Nanobody variants against a TetR/AcrR family regulator

The target is a TetR/AcrR family transcriptional regulator from Actinomycetes.

Target sequence: MSLREQKKLETRQAISSVATRLFIRHGFDQVTIADVAEAARVAKMTVTNHFSRKEDLVFDIRNDFVDWPANLVRAAPEIPALVAVRDGCFAELDKAGPMLGFADVSFVRMVRQSERLTSALRDMHVDREIQLAAALYDRHPDRDLLARTAGAHLTSVLRLLLADVWQLTWQDVKRDELVKQIRDSAAVAFGQLEPALGDF

Starting nanobody, numbered sequentially along the chain: QLQLVETGGGLVKPGGSLRLSCVVSGFTISAYFMAWVRQAPGKELEWVSDIIVATGITYYADSVKGRFTISTDNAKNTLYLQMSSLKPEDTAVYYCARVEYGGFQPVLYWGQGTQVTVSS

Modelled complex:
């Protein structure tokens, strides 16, 4: 990564951090792009150059989030797709990471209070499905429908697990009990998919 | 190389005052979201105060509101916490941190901390 690219990433992260703090404190709908630019001491155009939409200031890891299941499958081409995704899911659980939606309660509250943010999160799950289906298609280009249905099944499990992480976070369930419950749910959910997906 | 060095801690009687300083090198604090956090023995980390340095917009936990003031000297690349009306419950190691609120949880880059002890 070049020095210019590293500085651009650092600027992007600084803007997102300032923006997310303002949104948590004042509400997503109450804070404008101009407010973010002012608070971060950058031009409004600098903000819009880094973030196409206001929602992207909150979901700054959108691209990594969207690509994550597809990348798990692409990294392990010799094992069944279900196994690659399941193993990645359990590894993410072990670190309570963002790819399964681990969040603090103030972030969850901010998103739940905004129809724009809840809609953006739903779009990210749809985009996850599209990217995973493409990776599965690359494995078996003669089986397009099977690639799309497998992608839908696997990302539906990931979406429901994230919803459960957020609900348990909202209910103030302690982190270690939360992780245990989600691990048990994941084992059941992937187990249910195994007969349908086989070794695809 | 990123460094945050906290100073100004010590032993103080209840009702007393201390001023904590955090001298930063490796980055310019005026571009960032900065915080003071603390950890009492056997307790979880507690968020004390934060500031969006560029505009001076601040936040205080309810437990310290009215008693603590966060501020900066951007020319010296330094963050401060002015503490007054100190209580035994304020006893903790205090950390200065740069906050990156990316993804769904904050990530902190902090120093070694400075001990504040409030006792008679």
């Amino acid at each position: 990564m070049s020095l210019r690219e590293q500085k651009k990433l650092e600027t992007r992260q600084a803007i997102s951090s300032v923006a997310t703090r303002l949104f948590i404190r004042h509400g997503f709908d109450q804070v404008t792009i101009a407010d973010v630019a002012e608070a971060a001491r950058v031009a409004k155009m600098t903000v819009t150059n880094h973030f196409s939409r206001k929602e992207d200031l909150v979901f700054d890891i959108r691209n990594d989030f969207v690509d994550w299941p597809a990348n798990l499958v692409r990294a392990a081409p010799e094992i069944p797709a279900l196994v690659a995704v399941r193993d990645g899911c359990f590894a993410e659980l072990d670190k309570a990471g963002p790819m399964l939606g681990f969040a603090d309660v103030s972030f969850v509250r901010m998103v739940r209070q905004s129809e724009r943010l809840t809609s953006a999160l739903r779009d990210m799950h749809v985009d996850r499905e599209i990217q995973l289906a493409a990776a599965l298609y690359d494995r078996h280009p003669d089986r397009d429908l099977l690639a799309r249905t497998a992608g839908a099944h696997l990302t539906s499990v990931l979406r429901l697990l994230l919803a459960d992480v957020w609900q348990l976070t909202w209910q103030d369930v302690k982190r270690d009990e939360l992780v245990k419950q989600i691990r048990d749910s994941a084992a059941v959910a992937f187990g249910q998919l195994e007969p349908a997906l086989g070794d695809f | 190389q990123l460094q945050l060095v906290e100073t100004g801690g010590g032993l103080v009687k209840p009702g007393g005052s201390l001023r904590l300083s955090c001298v930063v090198s490796g980055f310019t604090i005026s571009a960032y979201f900065m915080a003071w956090v603390r950890q009492a023995p056997g307790k979880e980390l507690e968020w004390v105060s934060d500031i969006i340095v560029a505009t001076g917009i601040t936040y205080y936990a309810d437990s310290v509101k009215g008693r603590f003031t966060i501020s900066t000297d951007n020319a010296k690349n330094t963050l401060y916490l002015q503490m007054s009306s100190l209580k035994p419950e304020d006893t903790a190691v205090y950390y200065c941190a740069r906050v990156e609120y990316g993804g769904f949880q904050p990530v902190l880059y902090w120093g070694q901390g400075t001990q504040v002890t409030v006792s008679s």

Every structure and every change in binding described here is predicted, not measured.

The first variant changes I to V at position 52, in the binder's CDR2 loop. Per the model, this probably lowers affinity for the target. I52 rests against the target's V18 and L22, a greasy patch on a helix. Valine is one carbon shorter and may not reach as well, though the variant has no reliable pose to confirm that. The starting sequence remains the working design.

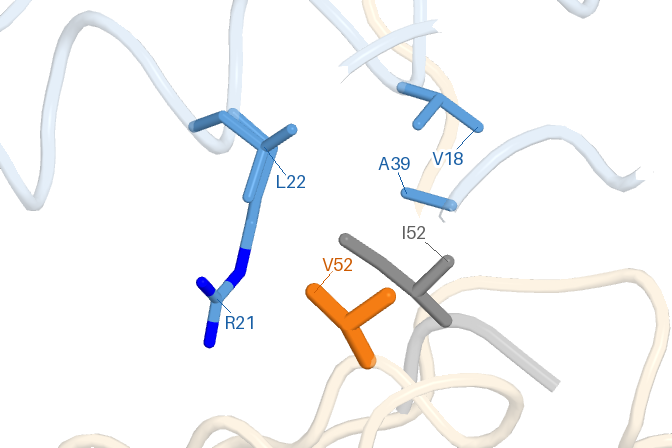
I to V at position 52, with the old side chain in gray, the new one in orange, and target residues V18, R21, L22 and A39 in blue. In every panel, a dashed line is a polar contact in that particular model; the discussion ignores those that don't recur across predictions.

Here is the call for G to N at position 103, in CDR3: predicted binding is down. The glycine only grazes the target's V58, D60, I61 and F107, and the model cannot place the variant with confidence. Glycine fits tight spaces and unusual backbone angles, either of which could matter at this point in the loop.

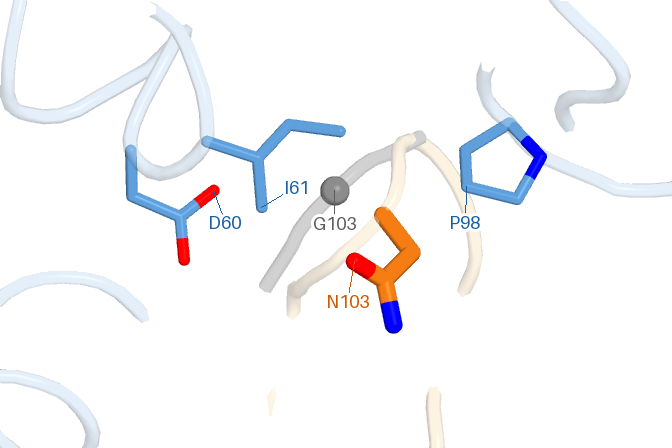
G to N at position 103, with target residues D60, I61 and P98.

Summary for F to Y at position 104, also in CDR3: a predicted setback. F104 nestles among the target's F59, F65, G101, A103, F107 and W166, a largely aromatic pocket. Tyrosine adds a hydroxyl, which is costly to bury without a hydrogen-bond partner. That is a plausible cause, although the new pose is uncertain.

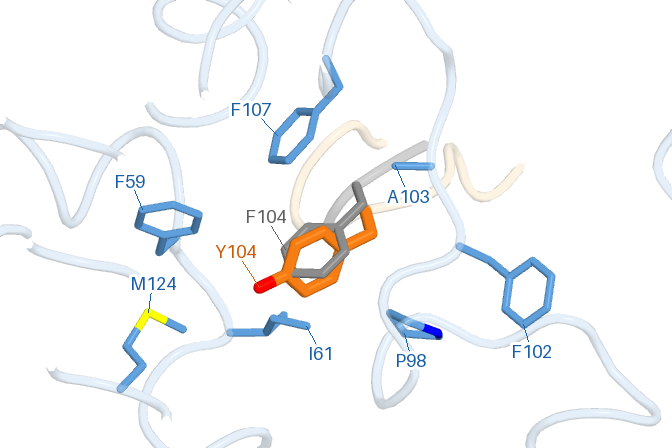
F to Y at position 104, with target residues including F59, I61, A103 and F107.

Changing P to R at position 106 probably does not alter affinity, according to the model. This CDR3 proline leans on the target's D104, whereas arginine hardly meets it despite their opposite charges. Hydrogen bonds from the binder's A54 backbone to the target's R41, and from the binder's Q105 to the target's R175, also disappear. The contacts do not explain why these losses cost so little. The working design keeps its proline.

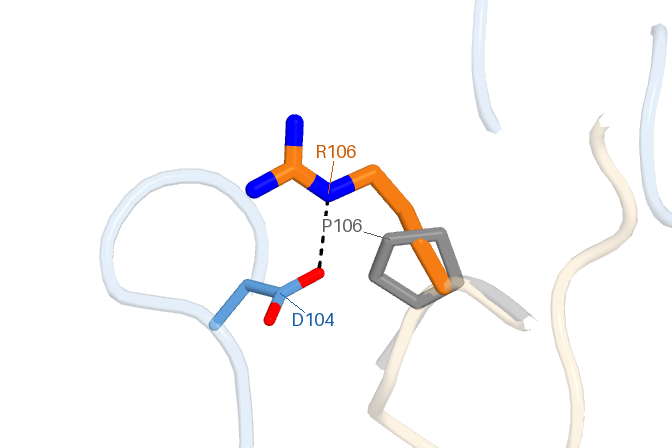
P to R at position 106, with target residue D104.

For Y to H at position 101 together with F to L at position 104, the call is that predicted binding falls. Y101, in CDR3, lies against the target's S17, T20, I24 and F107, and its backbone hydrogen-bonds to S17. F104 occupies the aromatic pocket. Both replacements are smaller and may cover less surface, but no dependable pose emerges and neither edit can be blamed alone.

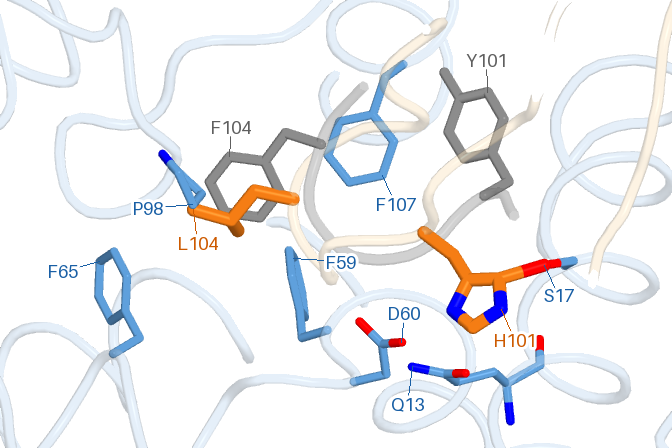
Y to H at position 101 and F to L at position 104, with target residues including S17, F59, F65 and F107.

Pairing F to E at position 33 with T to W at position 55 is a computed setback. F33, in CDR1, sits against the target's R21, and T55, in CDR2, against the target's A39. Glutamate could in principle pair with that arginine, but the binder's D50 already does, and tryptophan needs far more room than threonine. With the pose unresolved, either could be the problem.

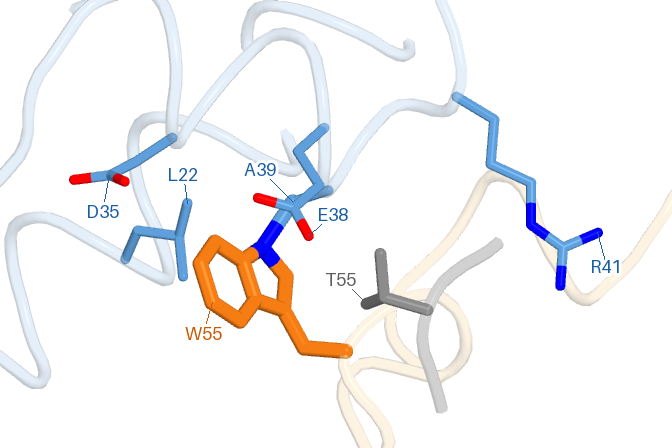
T to W at position 55, with target residues L22, D35, E38, A39 and R41.

Per the model, F to N at position 33 plus A to R at position 54 probably lowers affinity sharply. The first edit removes the ring beside the target's R21. The second puts a positive charge where A54, in CDR2, touches and hydrogen-bonds to the target's R41, itself positive. Lost packing and charge repulsion are reasonable suspects, though there is no trustworthy structure in which to check them.

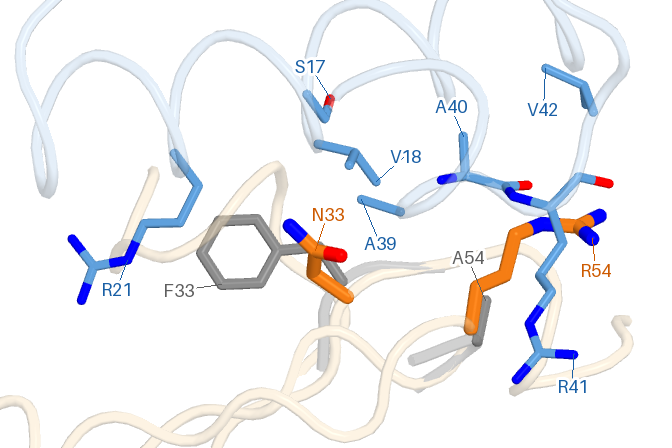
F to N at position 33 and A to R at position 54, laid onto the earlier design's pose, with target residues including S17, R21, A39 and R41.

Here is the call for T to Y at position 58 with V to Y at position 99: modelled binding is down. T58, in CDR2, hydrogen-bonds through its backbone to the target's R25, while V99, in CDR3, just brushes the target's S17. Large rings may be hard to accommodate at one or both sites, but the model settles on no clear arrangement.

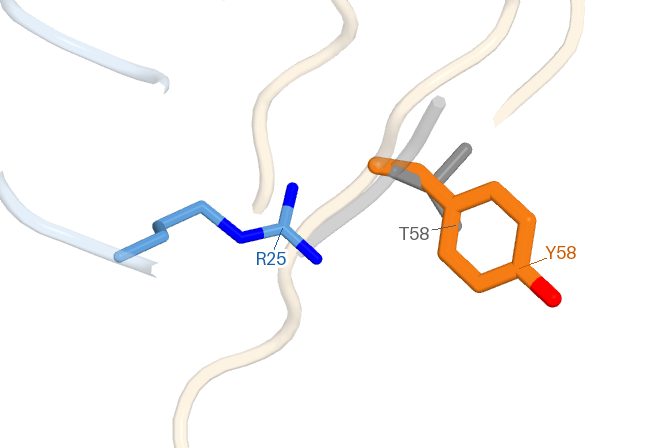
T to Y at position 58, laid onto the earlier design's pose, with target residue R25.

Summary for A to V at position 31 with F to W at position 104: a setback in the prediction. A31, in CDR1, makes only glancing contact with the target's A14, whereas F104 is well surrounded. Tryptophan might be too large for the pocket, but the uncertain pose and the accompanying edit leave that open. The working design is still the starting sequence.

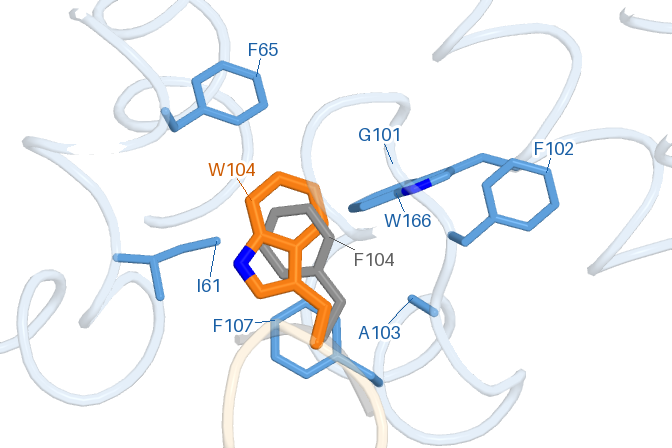
F to W at position 104, with target residues including F65, A103, F107 and W166.

Changing T to S at position 55 probably boosts affinity a great deal, per the model. Threonine simply rests on the target's A39. Serine keeps that contact and adds a hydrogen bond to the same residue's backbone. Both side chains carry a hydroxyl, so the likely difference is that shedding the methyl group lets it turn toward the helix. S55 joins the working design.

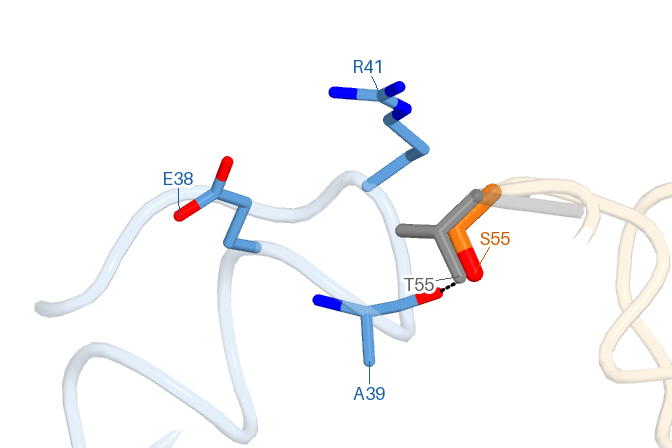
T to S at position 55, with target residues E38, A39 and R41.

The call for F to E at position 33 with Q to L at position 105 is that predicted binding is far down. In the working design, Q105 in CDR3 lies against the target's F102 and A103 and hydrogen-bonds to its R175 and the backbone of its A96. A leucine side chain cannot make those bonds, and glutamate again replaces the ring beside the target's R21. The variant cannot be placed reliably, and each edit's share is unknown.

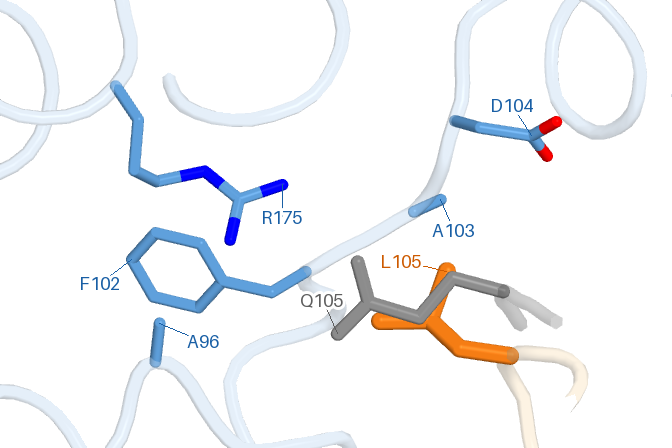
Q to L at position 105, laid onto the earlier design's pose, with target residues A96, F102, A103, D104 and R175.

Summary for F to I at position 33: a predicted improvement. Phenylalanine packs only against the target's R21, while isoleucine also reaches S17 and V18, suggesting that a compact, branched hydrophobic side chain fits this helix better than a flat ring. The target's R21 also gains packing from the binder's W47 and a hydrogen bond from the binder's Y101, which lets go of the target's F107. I33 is carried forward.

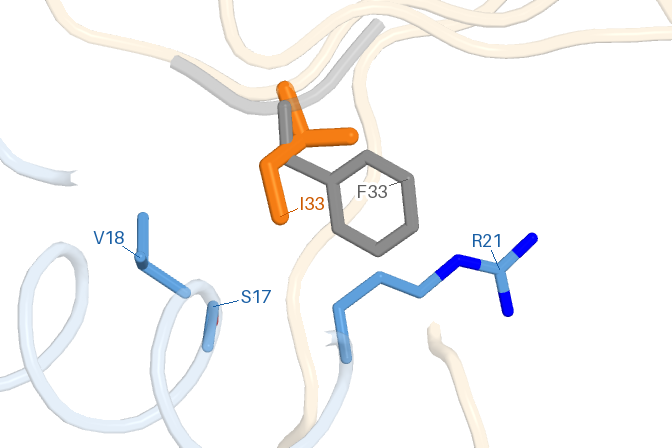
F to I at position 33, with target residues S17, V18 and R21.

Per the model, E to R at position 100 with G to I at position 102 probably raises affinity substantially. Before, these CDR3 residues are hardly engaged: E100 skims the target's Q13 and S17, and G102 skims its D60. Now R100 lies along the target's Q13 and A14, and I102 also meets Q13. The binder's G103 gains a backbone hydrogen bond to the target's D60, and the binder's D50 and Y59 close in on R21.

Some contacts go, including those of the binder's I33 with the target's V18 and the binder's W47 with R21, along with a salt bridge from the binder's E44 to the target's K174. The fuller CDR3 packing seems to outweigh them. Neither edit can take the credit alone, and both enter the working design.

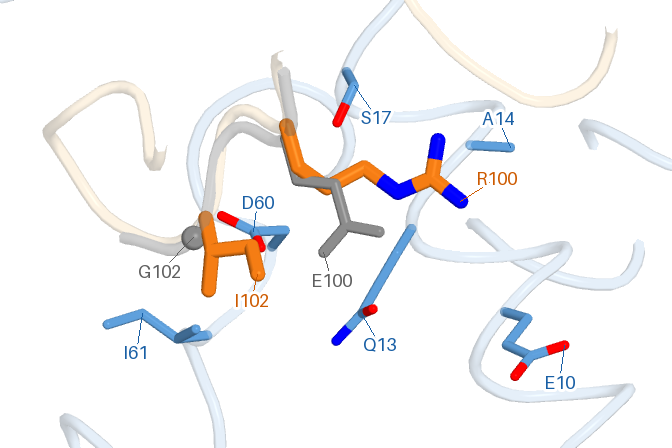
E to R at position 100 and G to I at position 102, with target residues including Q13, A14, S17 and D60.

Here is the call for R to D at position 100 with G to N at position 103: computed binding is down steeply. The short aspartate gives up arginine's packing on the target's Q13 and A14 and only just reaches S17. Asparagine trades the backbone hydrogen bond to the target's D60 for contact with its P98. The binder's F104 picks up the target's I61 and P98, apparently without making up the difference. Asparagine was already unfavorable alone, so the loss need not all come from position 100.

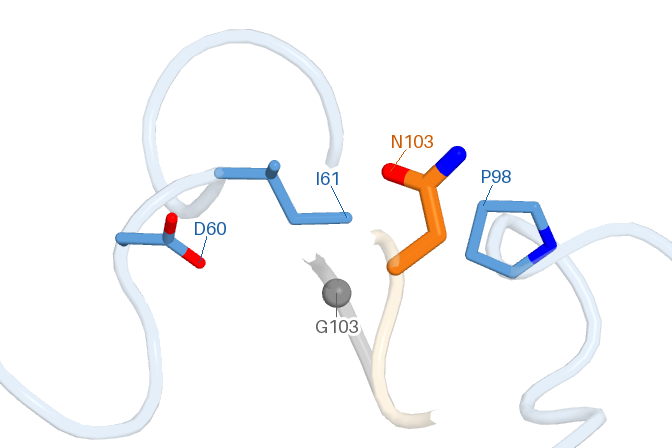
G to N at position 103, with target residues D60, I61 and P98.

A to V at position 54 comes out as a neutral change in predicted binding. Valine keeps alanine's contact with the target's R41 and adds its A40, while the binder's I52 loses touch with the target's L22. The gain and loss may cancel, and the working design keeps alanine.

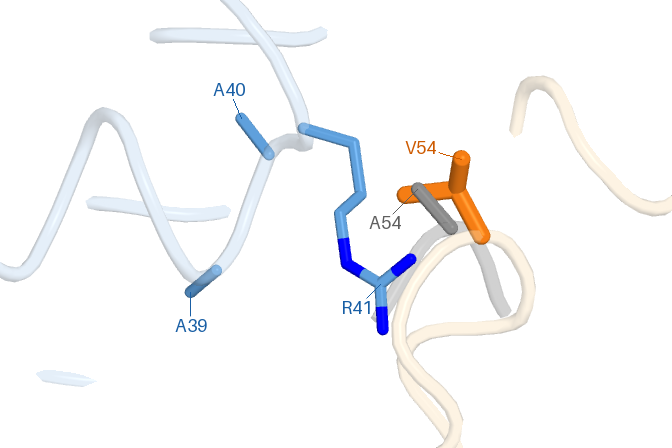
A to V at position 54, with target residues A39, A40 and R41.

According to the model, A to W at position 54 probably lowers affinity by a wide margin. Tryptophan still touches the target's R41 and even hydrogen-bonds to the backbone of its E38. However, the binder's S55 loses both its hydrogen bond to the target's A39 and its packing on R41, and the binder's I57 comes off A39. The large ring appears to make its own contacts at its neighbors' expense.

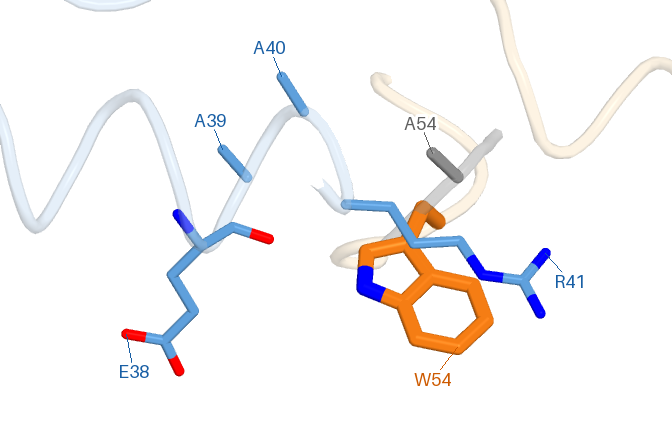
A to W at position 54, with target residues E38, A39, A40 and R41.

For Y to S at position 101 with P to H at position 106, the call is much weaker predicted binding. Serine hydrogen-bonds to the target's D60, abandoning tyrosine's place along S17, T20, R21 and I24, and histidine meets the target's P98 instead of D104. The whole binder shifts, gaining contacts with the target's E10 and R175 while its own I33 and D50 stop packing against the target's R21. Losing the tyrosine may loosen the hold on that helix, though the edits are not tested separately. Neither is kept.

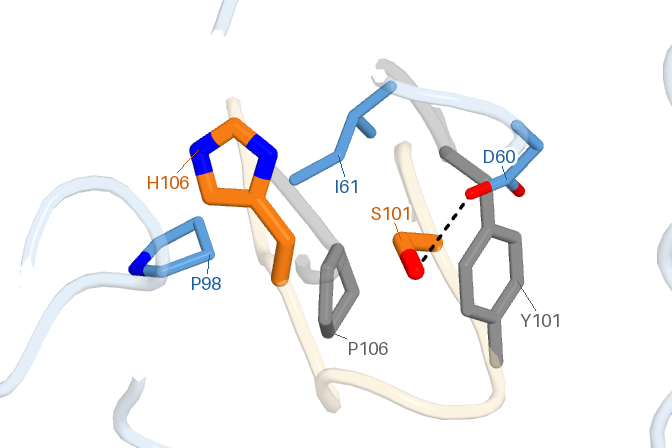
Y to S at position 101 and P to H at position 106, with the old binder laid onto the new pose and target residues D60, I61 and P98.

The best design overall carries F to I at position 33, T to S at position 55, E to R at position 100 and G to I at position 102. It is predicted to bind far better than the start, and its interface is modelled with confidence.

Final sequence: QLQLVETGGGLVKPGGSLRLSCVVSGFTISAYIMAWVRQAPGKELEWVSDIIVASGITYYADSVKGRFTISTDNAKNTLYLQMSSLKPEDTAVYYCARVRYIGFQPVLYWGQGTQVTVSS

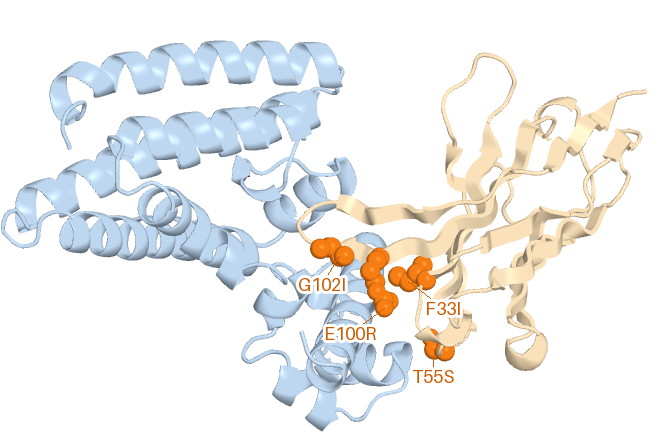
The whole final complex, with the target in pale blue, the binder in pale orange, and side chains that differ from the start as orange spheres.

The predictions favor a binder that covers the target's helix from Q13 to R25 closely. On the binder, that means isoleucine at 33 and 52, an aspartate at 50 to pair with the target's R21, and tyrosines at 59 and 101 lying along the helix. Arginine at 100 and isoleucine at 102, supported as a pair, extend that coverage to the target's Q13 and A14.

Beside the target's A39 and R41, small binder residues are favored: serine at 55 to hydrogen-bond to the backbone, and alanine or valine at 54. In CDR3, the predictions prefer glycine at 103 beside the target's D60 and phenylalanine at 104 in the aromatic pocket, while 106 accepts proline or arginine.

The clearest things to avoid in the binder, each unfavorable in the model on its own, are valine at 52, tryptophan at 54, asparagine at 103 and tyrosine at 104. Polar residues at 33, arginine at 54, bulk at 55, aspartate at 100, smaller residues at 101, leucine or tryptophan at 104 and leucine at 105 also look unpromising, though that evidence comes only from paired edits.